Recognition of a DUF4843 protein by a helical minibinder

The site on the DUF4843 domain-containing protein from Butyricimonas posed a problem of mixed chemistry. Its helices and loops presented tyrosine rings and aliphatic side chains among arginines, glutamates and asparagines. A binder had to cover the nonpolar surface while leaving the neighbouring polar groups either in water or with suitable partners, since burying an unpaired charge is costly.

Target sequence: MKRITLISFAIGLALSALSCSDDDLMYNVHQKRSVYFDRESKTDTIFFSFVSVEGDDYDYCIPIRVIGKPVNEVQHPVVMVVADSSTARENMHYVMGEVVIPADSVRGVLNIRLNKTGDMKERSYYLYLRFAEDEYFKPIADDNYILSIADGEYSRPDWWKDADLGTFSSDLFKRMLEKYWELEELRPVEYAYFEENYGRLLENAPAWFWSRNYPGIWVKYVLKPVYEYYQEHPTEGVNMPNPDKFI

Starting binder, 65 residues: SDIENMTKEELLILIRRLGKRIRKLDRQLEETSDSDEAARVEAELKEANDELERAFERHRELAAQ

Predicted structure:
């Protein structure tokens, strides 16, 4: 990926309007801001699975944060793929989007289109990301985002609490996701809010969301129907507690 | 707040603002070790979630008209 900054090349705006000033170029150099991946997980590696995704594509969203004052123009910090550490290939397993930070904001997004391949049932592909230093931005030290892409059983999410939700299993989590997706039809404004803030696979969900964040909808539409399923279909290794205690 | 008097557009803006506040409260609750502070943040979180629920319901009422 090449980054071309035609605006820097067009310093003539300052020269044509006022006396020539070297300070405009030095000012930009002196004011680099830090940029980093604004993720909820505390681990470097995030696991993604196509197991519950319909179709062959998924739009994966990575929140971005800037340290420093916002500026009054749209900005595009550069994300690099660390080739020696990555096994995923562009245009086969993913298509990299552009990082966009709106004017007057310290928050942005990177969208990556993930593409399923048939061998993902047997192996994971890794995409290792970091920010590049450029004229306007410098990365925070040791800020890495490592995405493991597969099509298999769900791994335990960081937010999963066995005492509240029962011993983790991929089957239990898959059934919770299925009930969560039914909200799109039943409660579309709420679903749009949750999809935007937590993700379609709850990959960005906050800890304790089922009891602290709008628990009426999570218990009624998601946890209780899953609990009732396992009451009717006892399953070895599944011991989900009655979620009524959260309301 | 004046949820009853809001338009559908105003309600969506409110929902977004409440989401930002709830996220901040969630982070505070995860980071605090003091039980009195945790109780205060939990009460604020419940209040924000109750307001969010009303905003959702009001939007549904207007959409049904």
């Amino acid at each position: 990926m090449k980054r071309i900054t035609l605006i820097s090349f067009a310093i003539g705006l300052a020269l044509s309007a006022l006396s020539c000033s070297d300070d405009d170029l030095m000012y930009n150099v002196h004011q680099k801001r830090s940029v980093y991946f604004d993720r909820e997980s505390k681990t470097d590696t995030i696991f993604f699975s196509f197991v519950s995704v319909e179709g062959d594509d998924y739009d994966y969203c990575i929140p971005i944060r800037v340290i420093g004052k916002p500026v009054n123009e749209v900005q595009h910090p550069v994300v690099m793929v660390v080739a020696d550490s990555s096994t995923a290939r562009e245009n086969m397993h993913y298509v990299m989007g552009e990082v966009v930070i709106p004017a007057d904001s310290v928050r942005g997004v990177l969208n990556i289109r993930l593409n399923k391949t048939g061998d993902m049932k047997e192996r994971s592909y890794y995409l290792y990301l970091r920010f590049a230093e450029d004229e306007y931005f410098k990365p925070i030290a040791d800020d890495n985002y490592i995405l493991s892409i597969a099509d298999g059983e769900y791994s335990r999410p960081d937010w999963w609490k066995d005492a509240d939700l029962g011993t983790f299993s991929s089957d239990l989590f898959k059934r919770m996701l299925e009930k969560y997706w039914e909200l799109e039809e039943l409660r579309p404004v709420e679903y749009a809010y949750f999809e935007e803030n937590y993700g379609r696979l709850l990959e960005n969900a906050p800890a304790w969301f089922w009891s602290r964040n709008y628990p009426g909808i999570w218990v009624k539409y998601v946890l209780k129907p899953v609990y009732e399923y396992y009451q009717e279909h006892p399953t070895e290794g599944v011991n989900m507690p009655n979620p009524d205690k959260f309301i | 707040s004046d949820i009853e008097n809001m338009t559908k557009e105003e309600l969506l803006i409110l929902i977004r603002r409440l989401g930002k506040r709830i996220r901040k409260l969630d982070r505070q609750l995860e980071e605090t070790s003091d039980s009195d502070e945790a109780a205060r943040v939990e009460a604020e979180l419940k209040e924000a979630n109750d307001e969010l629920e009303r905003a959702f319901e009001r939007h549904r009422e207007l959409a049904a008209q």

All structures and effects on binding described here were computed rather than measured, and they may be mistaken.

The starting binder met the target with two helices. From the first, Ile15 lay against target Tyr193, Leu29 lay against Arg212, and Asp26 formed a hydrogen bond with Asn213. From the second, Leu52 touched target Tyr193, Phe56 sat among Val189, Glu190, Tyr193 and Tyr214, and Glu57 and Arg60 both met Arg187. Each variant was made from the best design so far, the current lead, and compared with it.

1. The variant E30Y/F56R was predicted to be severely damaging. Binder Glu30, on the first helix, had only grazed target Ala207, whereas Phe56 had rested against Val189, Glu190, Tyr193 and Tyr214. The variant could not be placed reliably on the target. Putting a charged group where a phenyl ring had covered largely nonpolar surface was the likelier cause, although the tyrosine at position 30 could have contributed. The starting design remained the current lead.

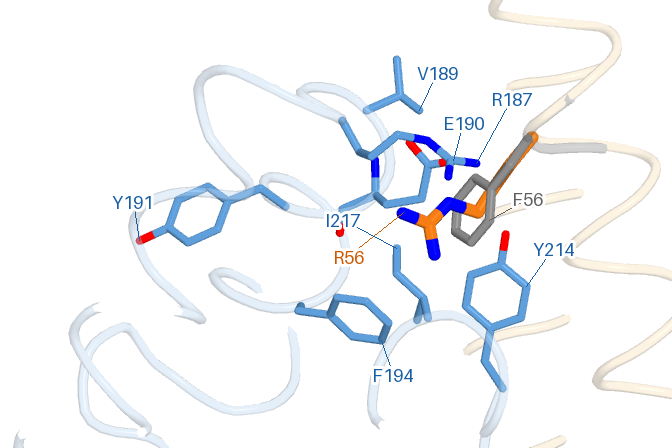
F56R laid onto the earlier pose near target Val189, Glu190, Tyr214 and Ile217, with the old side chain in gray, the new one in orange and target residues in blue. Only one of the repeated predictions is pictured each time, with dashes for its possible hydrogen bonds; some don't hold up in repeat predictions, and the text doesn't count them.

2. With E31S/L52I, predicted binding was improved. Neither glutamate nor serine at binder position 31, on the first helix, kept up any contact with the target. On the second helix, Leu52 had touched target Tyr193, and Ile52 reached both Tyr193 and Tyr214. Isoleucine has the volume of leucine but branches nearer the backbone, a shape that may have suited these rings better. The contribution of Ser31 could not be separated, and both substitutions were carried forward.

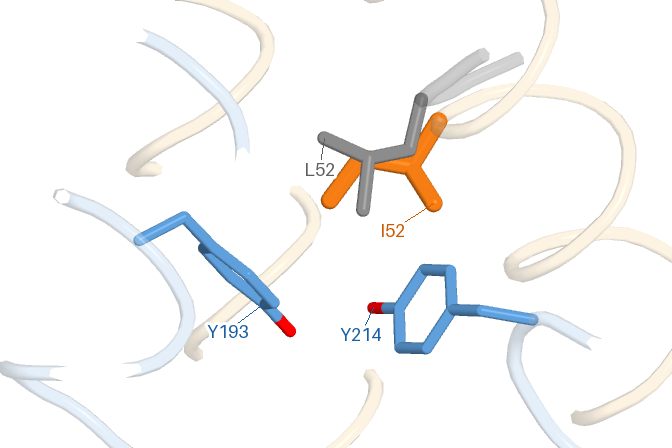
L52I beside target Tyr193 and Tyr214.

3. Predicted affinity fell steeply with the single substitution I22L. Binder Ile22, on the first helix, had made only glancing contact with target Tyr193, Asn213 and Tyr214, yet with leucine there no dependable binding mode emerged. Such light contacts did not explain so large an effect. Moving the branch outward may have crowded the target loop or disturbed packing between the binder's helices. Ile22 was retained.

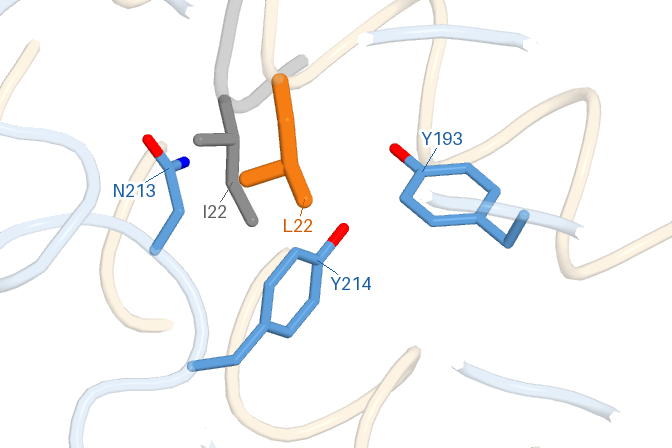
I22L near target Tyr193, Asn213 and Tyr214.

4. I52V outperformed the current lead in silico by a wide margin. Binder Ile52 had contacted target Tyr193 and Tyr214, while the smaller valine kept only Tyr214. Elsewhere, binder Ile22 settled against target Asn213 and Tyr214, and Asp26 against Arg212, although His59 largely withdrew from Val189. Removing one carbon apparently let the first helix sit more snugly on the target loop. The order of preference at position 52, valine over isoleucine over leucine, suggested a space suited to a compact side chain branched near the backbone. This variant became the current lead.

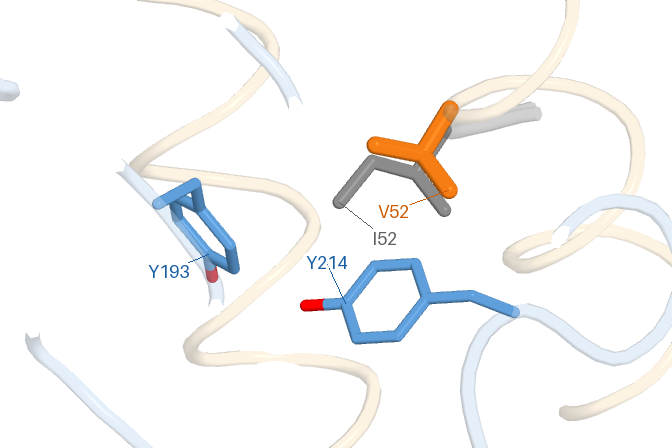
I52V with target Tyr193 and Tyr214.

5. E57Q greatly reduced predicted binding. Binder Glu57, on the second helix, had formed a salt bridge with target Arg187, and glutamine found no lasting partner. Binder Glu53 also lost its contact with target Ile217, and a new salt bridge from binder Arg60 to target Glu190 did not compensate. Since glutamine has nearly the shape of glutamate, the negative charge was probably what mattered, perhaps all the more because binder Arg60 placed a positive charge beside the same target arginine. The lead kept Glu57.

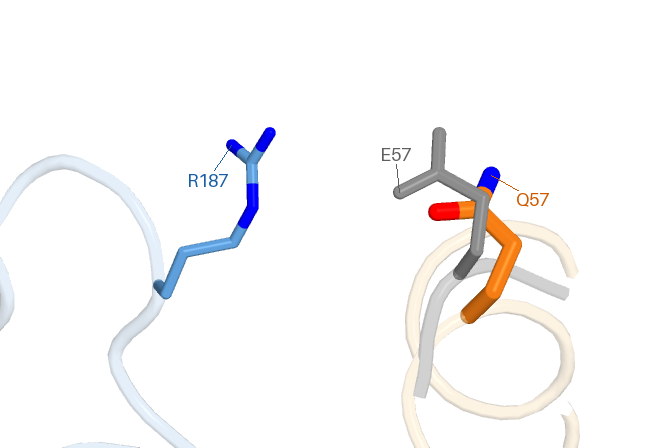
E57Q opposite target Arg187.

6. The pair V52K/F56M underperformed badly in silico and was discarded. In the lead, binder Val52 had touched target Tyr214, and Phe56 had nestled among Val189, Glu190, Tyr193, Tyr214 and Ile217. The variant's position on the target was too uncertain for contacts to be assigned. Lysine brought length and charge to a position where a small nonpolar group had done best, and methionine replaced a flat, rigid ring with a flexible chain. Either could have been responsible.

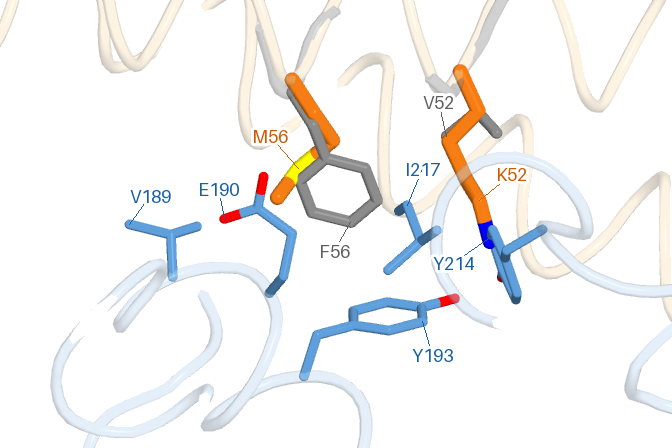
V52K and F56M superimposed on the earlier pose, with target Val189, Glu190, Tyr193, Tyr214 and Ile217.

7. For E53Q/R60V, predicted affinity fell sharply. Binder Glu53 had lain against target Tyr214, Gly216 and Ile217 and formed a hydrogen bond with the Gly216 backbone. Farther along the second helix, Arg60 had rested on target Arg187 despite their like charges. No credible complex was obtained after the changes. A neutral amide generally accepts a backbone hydrogen bond less strongly than a carboxylate does, and valine is both short and a poor helix former, so the loss could not be assigned to one substitution. Neither was kept.

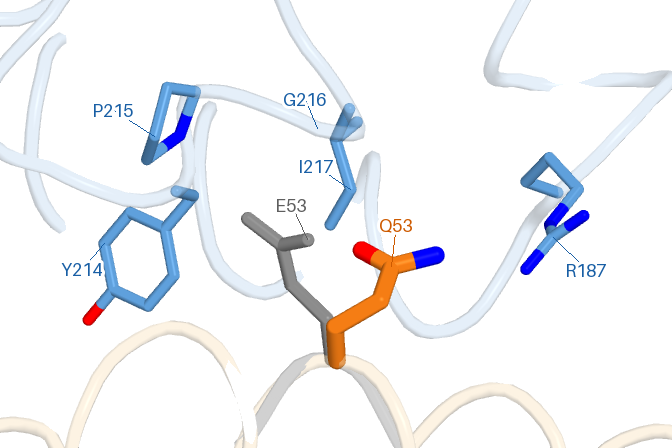
E53Q placed on the earlier pose near target Tyr214, Pro215, Gly216 and Ile217.

8. R16V/H59L was predicted to be highly damaging. Binder Arg16, on the first helix, had merely brushed target Ser8 and Phe9, and His59, on the second, had brushed Val189. Even so, the variant had no well-defined placement. These marginal contacts offered little explanation, and an effect on the binder's own fold was only a possibility. The current lead stood.

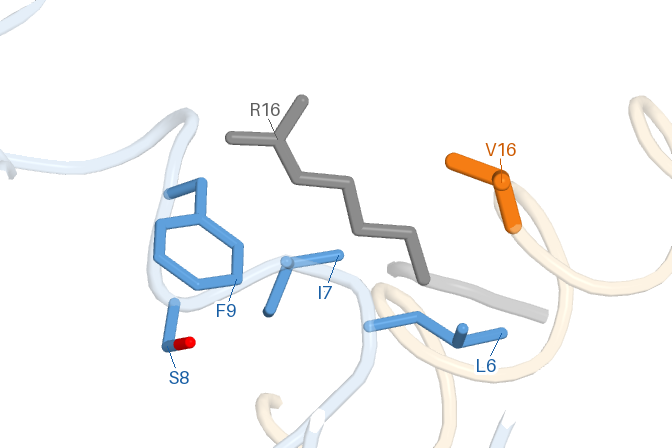
R16V near target Leu6, Ile7, Ser8 and Phe9.

9. Predicted binding was much reduced by D26E/R27K, on the first helix. Binder Asp26 had lain against target Arg212, formed a salt bridge with it and made a hydrogen bond to Asn213. Glu26 instead touched Pro206. Binder Arg27 had been near the like charges of target Arg65 and Arg107, whereas Lys27 made no persistent contact. Neither this apparent relief nor a new hydrogen bond from binder Arg60 to the backbone of target Leu186 rescued the variant. The extra methylene of glutamate plausibly carried the carboxylate past its partner, though its effect was not isolated. Both substitutions were dropped.

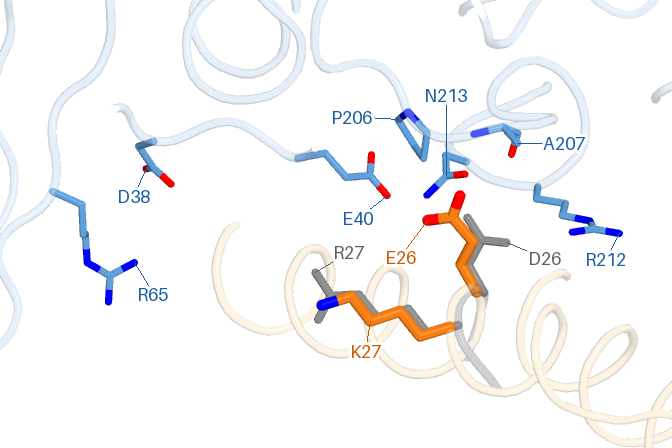
D26E and R27K with target residues including Arg65, Pro206, Arg212 and Asn213.

10. I13A was predicted to be tolerated, with little change either way. Neither isoleucine nor alanine at this position on the binder's first helix engaged the target consistently, so trimming the side chain apparently cost the interface nothing. With no clear gain, the lead kept Ile13.

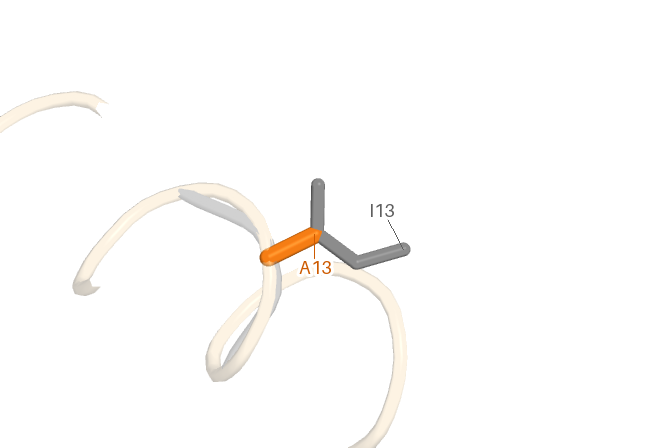
I13A, with the old binder laid onto the new pose and no target residue near enough to be drawn.

11. In silico, D26Y/V52R greatly underperformed the current lead and was set aside. Binder Asp26 had engaged target Arg212 and Asn213, and Val52 had met Tyr214, but no trustworthy arrangement was found for their replacements. Tyrosine removed the negative charge facing the target arginine, while arginine put a long cation in place of the compact valine. Both added bulk against the same target loop, and either may have prevented a close approach.

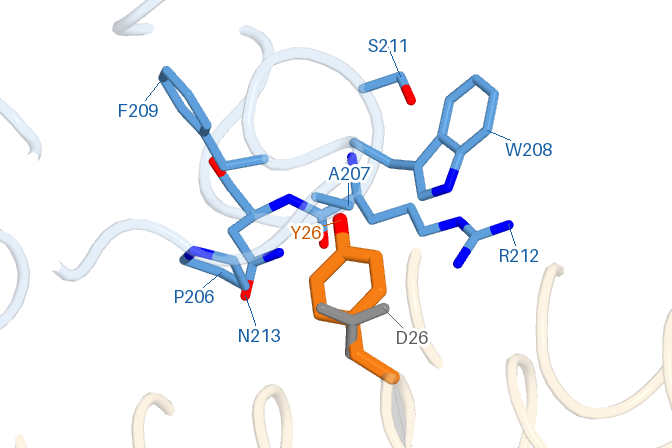
D26Y overlaid on the earlier pose beside target residues including Pro206, Trp208, Arg212 and Asn213.

12. A large fall in predicted affinity followed L29E/F56D. Binder Leu29 had leaned on target Arg212, and Phe56 had covered the patch around Val189, Tyr193, Tyr214 and Ile217. The variant could not be positioned with confidence. Glutamate at position 29 might in principle have paired with the arginine, but aspartate at 56 removed the ring and would have put a negative charge near target Glu190. Every replacement of Phe56 had accompanied a heavy loss, although always alongside another substitution. The lead was retained.

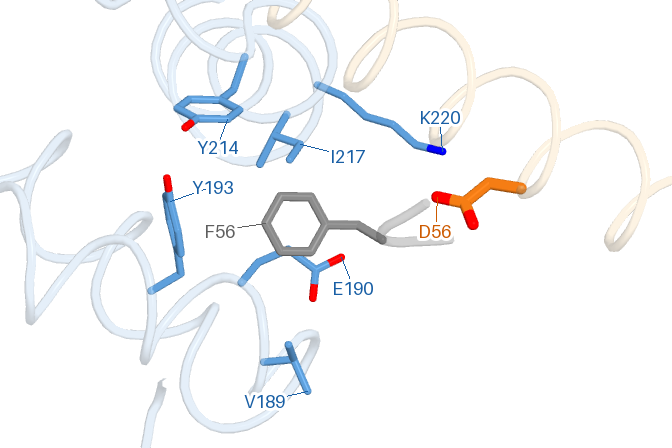
F56D set onto the earlier pose among target Val189, Glu190, Tyr193, Tyr214, Ile217 and Lys220.

13. L29F/R60H was predicted to be advantageous. Binder Phe29 lay against target Arg212, as leucine had, and His60 preserved the contact with target Arg187 without the like-charge pairing of Arg60. An aromatic face can interact favorably with a guanidinium group, and histidine is mostly uncharged at neutral pH, so either substitution could have helped. Binder Arg27 also ceased to lie close to target Arg107. Binder Asp26 lost its packing against Arg212 and its hydrogen bond to Asn213, but kept the salt bridge. Both substitutions entered the current lead.

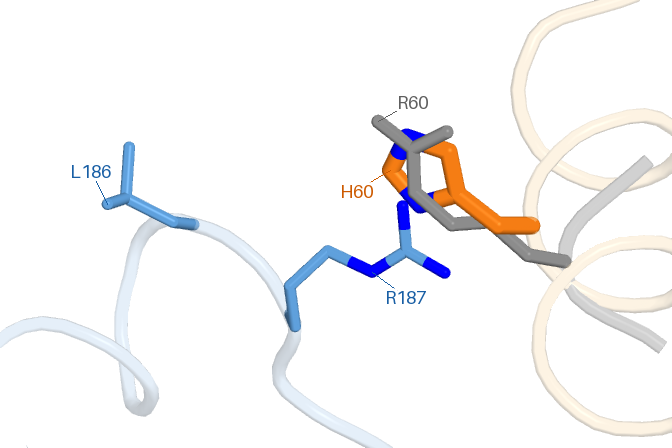
R60H next to target Leu186 and Arg187.

14. With R16N, predicted binding was essentially unchanged. In this lead, binder Arg16 had formed a salt bridge with target Glu196, whereas Asn16 only skimmed Tyr193. Binder Arg23 meanwhile gained a hydrogen bond to target Asn197. That bond may have offset the loss, or the salt bridge may have been worth little, as is common for ion pairs exposed to water. Arg16 stayed.

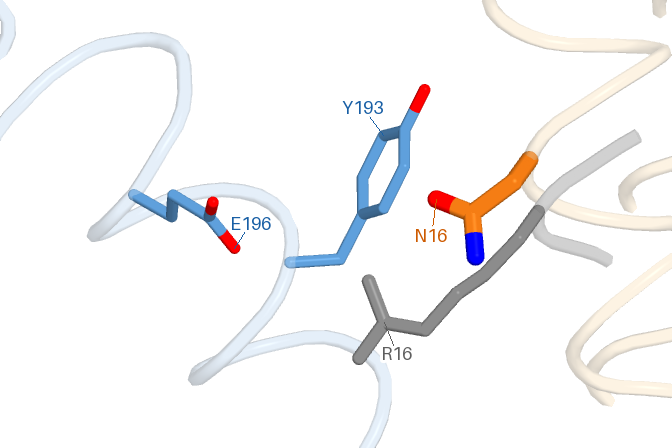
R16N near target Tyr193 and Glu196.

15. D26E/H60R was predicted to be strongly damaging and was not adopted. Binder position 26 exchanged its salt bridge with target Arg212 for contact with Pro206 and a hydrogen bond to Asn213. Arg60 touched target Arg187, as histidine had, but restored the like-charge pairing. The binder shifted: its Leu12 gained contact with target Val189, while Ile22 left Asn213 and Tyr214, and Glu30 lost a salt bridge with Arg212. Both variants containing Glu26 had lost that position's ion pair and fared poorly, which suggested a need for the shorter acid, although Arg60 may have shared the blame here.

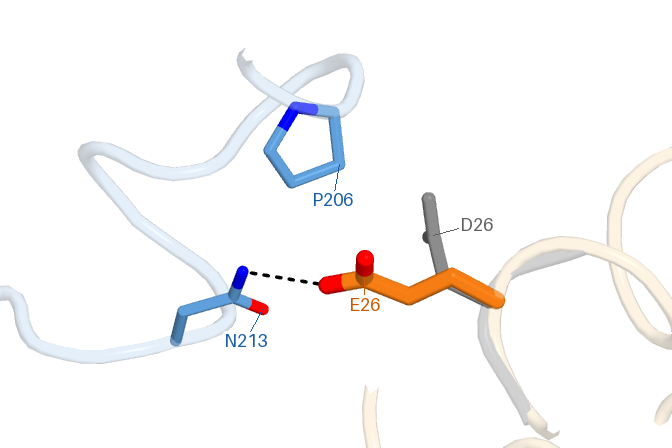
D26E beside target Pro206 and Asn213, with the old binder laid onto the new pose.

The best design overall was variant 13, which carried L29F/E31S/L52V/R60H relative to the start. It far outperformed the starting binder in silico, and its interface was modelled with confidence.

Final binder: SDIENMTKEELLILIRRLGKRIRKLDRQFESTSDSDEAARVEAELKEANDEVERAFERHHELAAQ

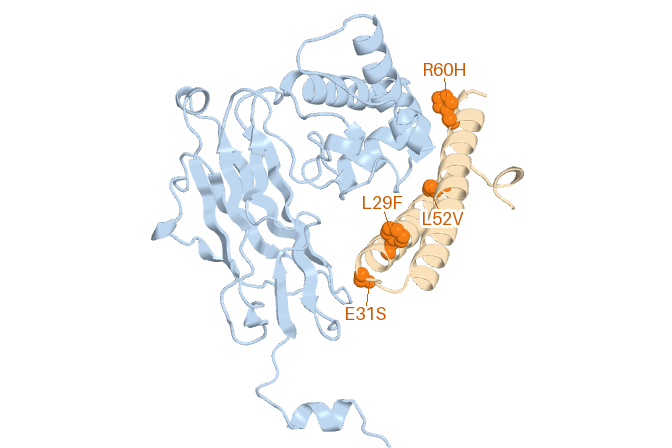
The whole final complex, with the target in pale blue, the binder in pale orange and the side chains that differ from the start as orange spheres.

Taken together, the predictions favored a closely fitted nonpolar centre around target Tyr193 and Tyr214, with an aromatic ring at binder position 56, a compact valine at 52 and isoleucine rather than leucine at 22. Binder Ile15 on target Tyr193, and binder Asn49 bonded to the backbone of target Arg212 and Tyr214, also belonged to this interface but were never varied. Around the centre, the predictions favored acids on the binder: Glu57 for target Arg187 and, on evidence from paired substitutions only, Asp26 for Arg212 and Glu53 for the Gly216 backbone. Phe29 and His60, which set rings against those same arginines, were favored as a pair, while binder positions 13 and 16 each accepted a smaller residue. The changes to avoid, by these predictions, were charge or added bulk at 52, loss of the ring at 56, neutralization of the acids facing the target, and seemingly conservative changes of shape at 22 and probably 26.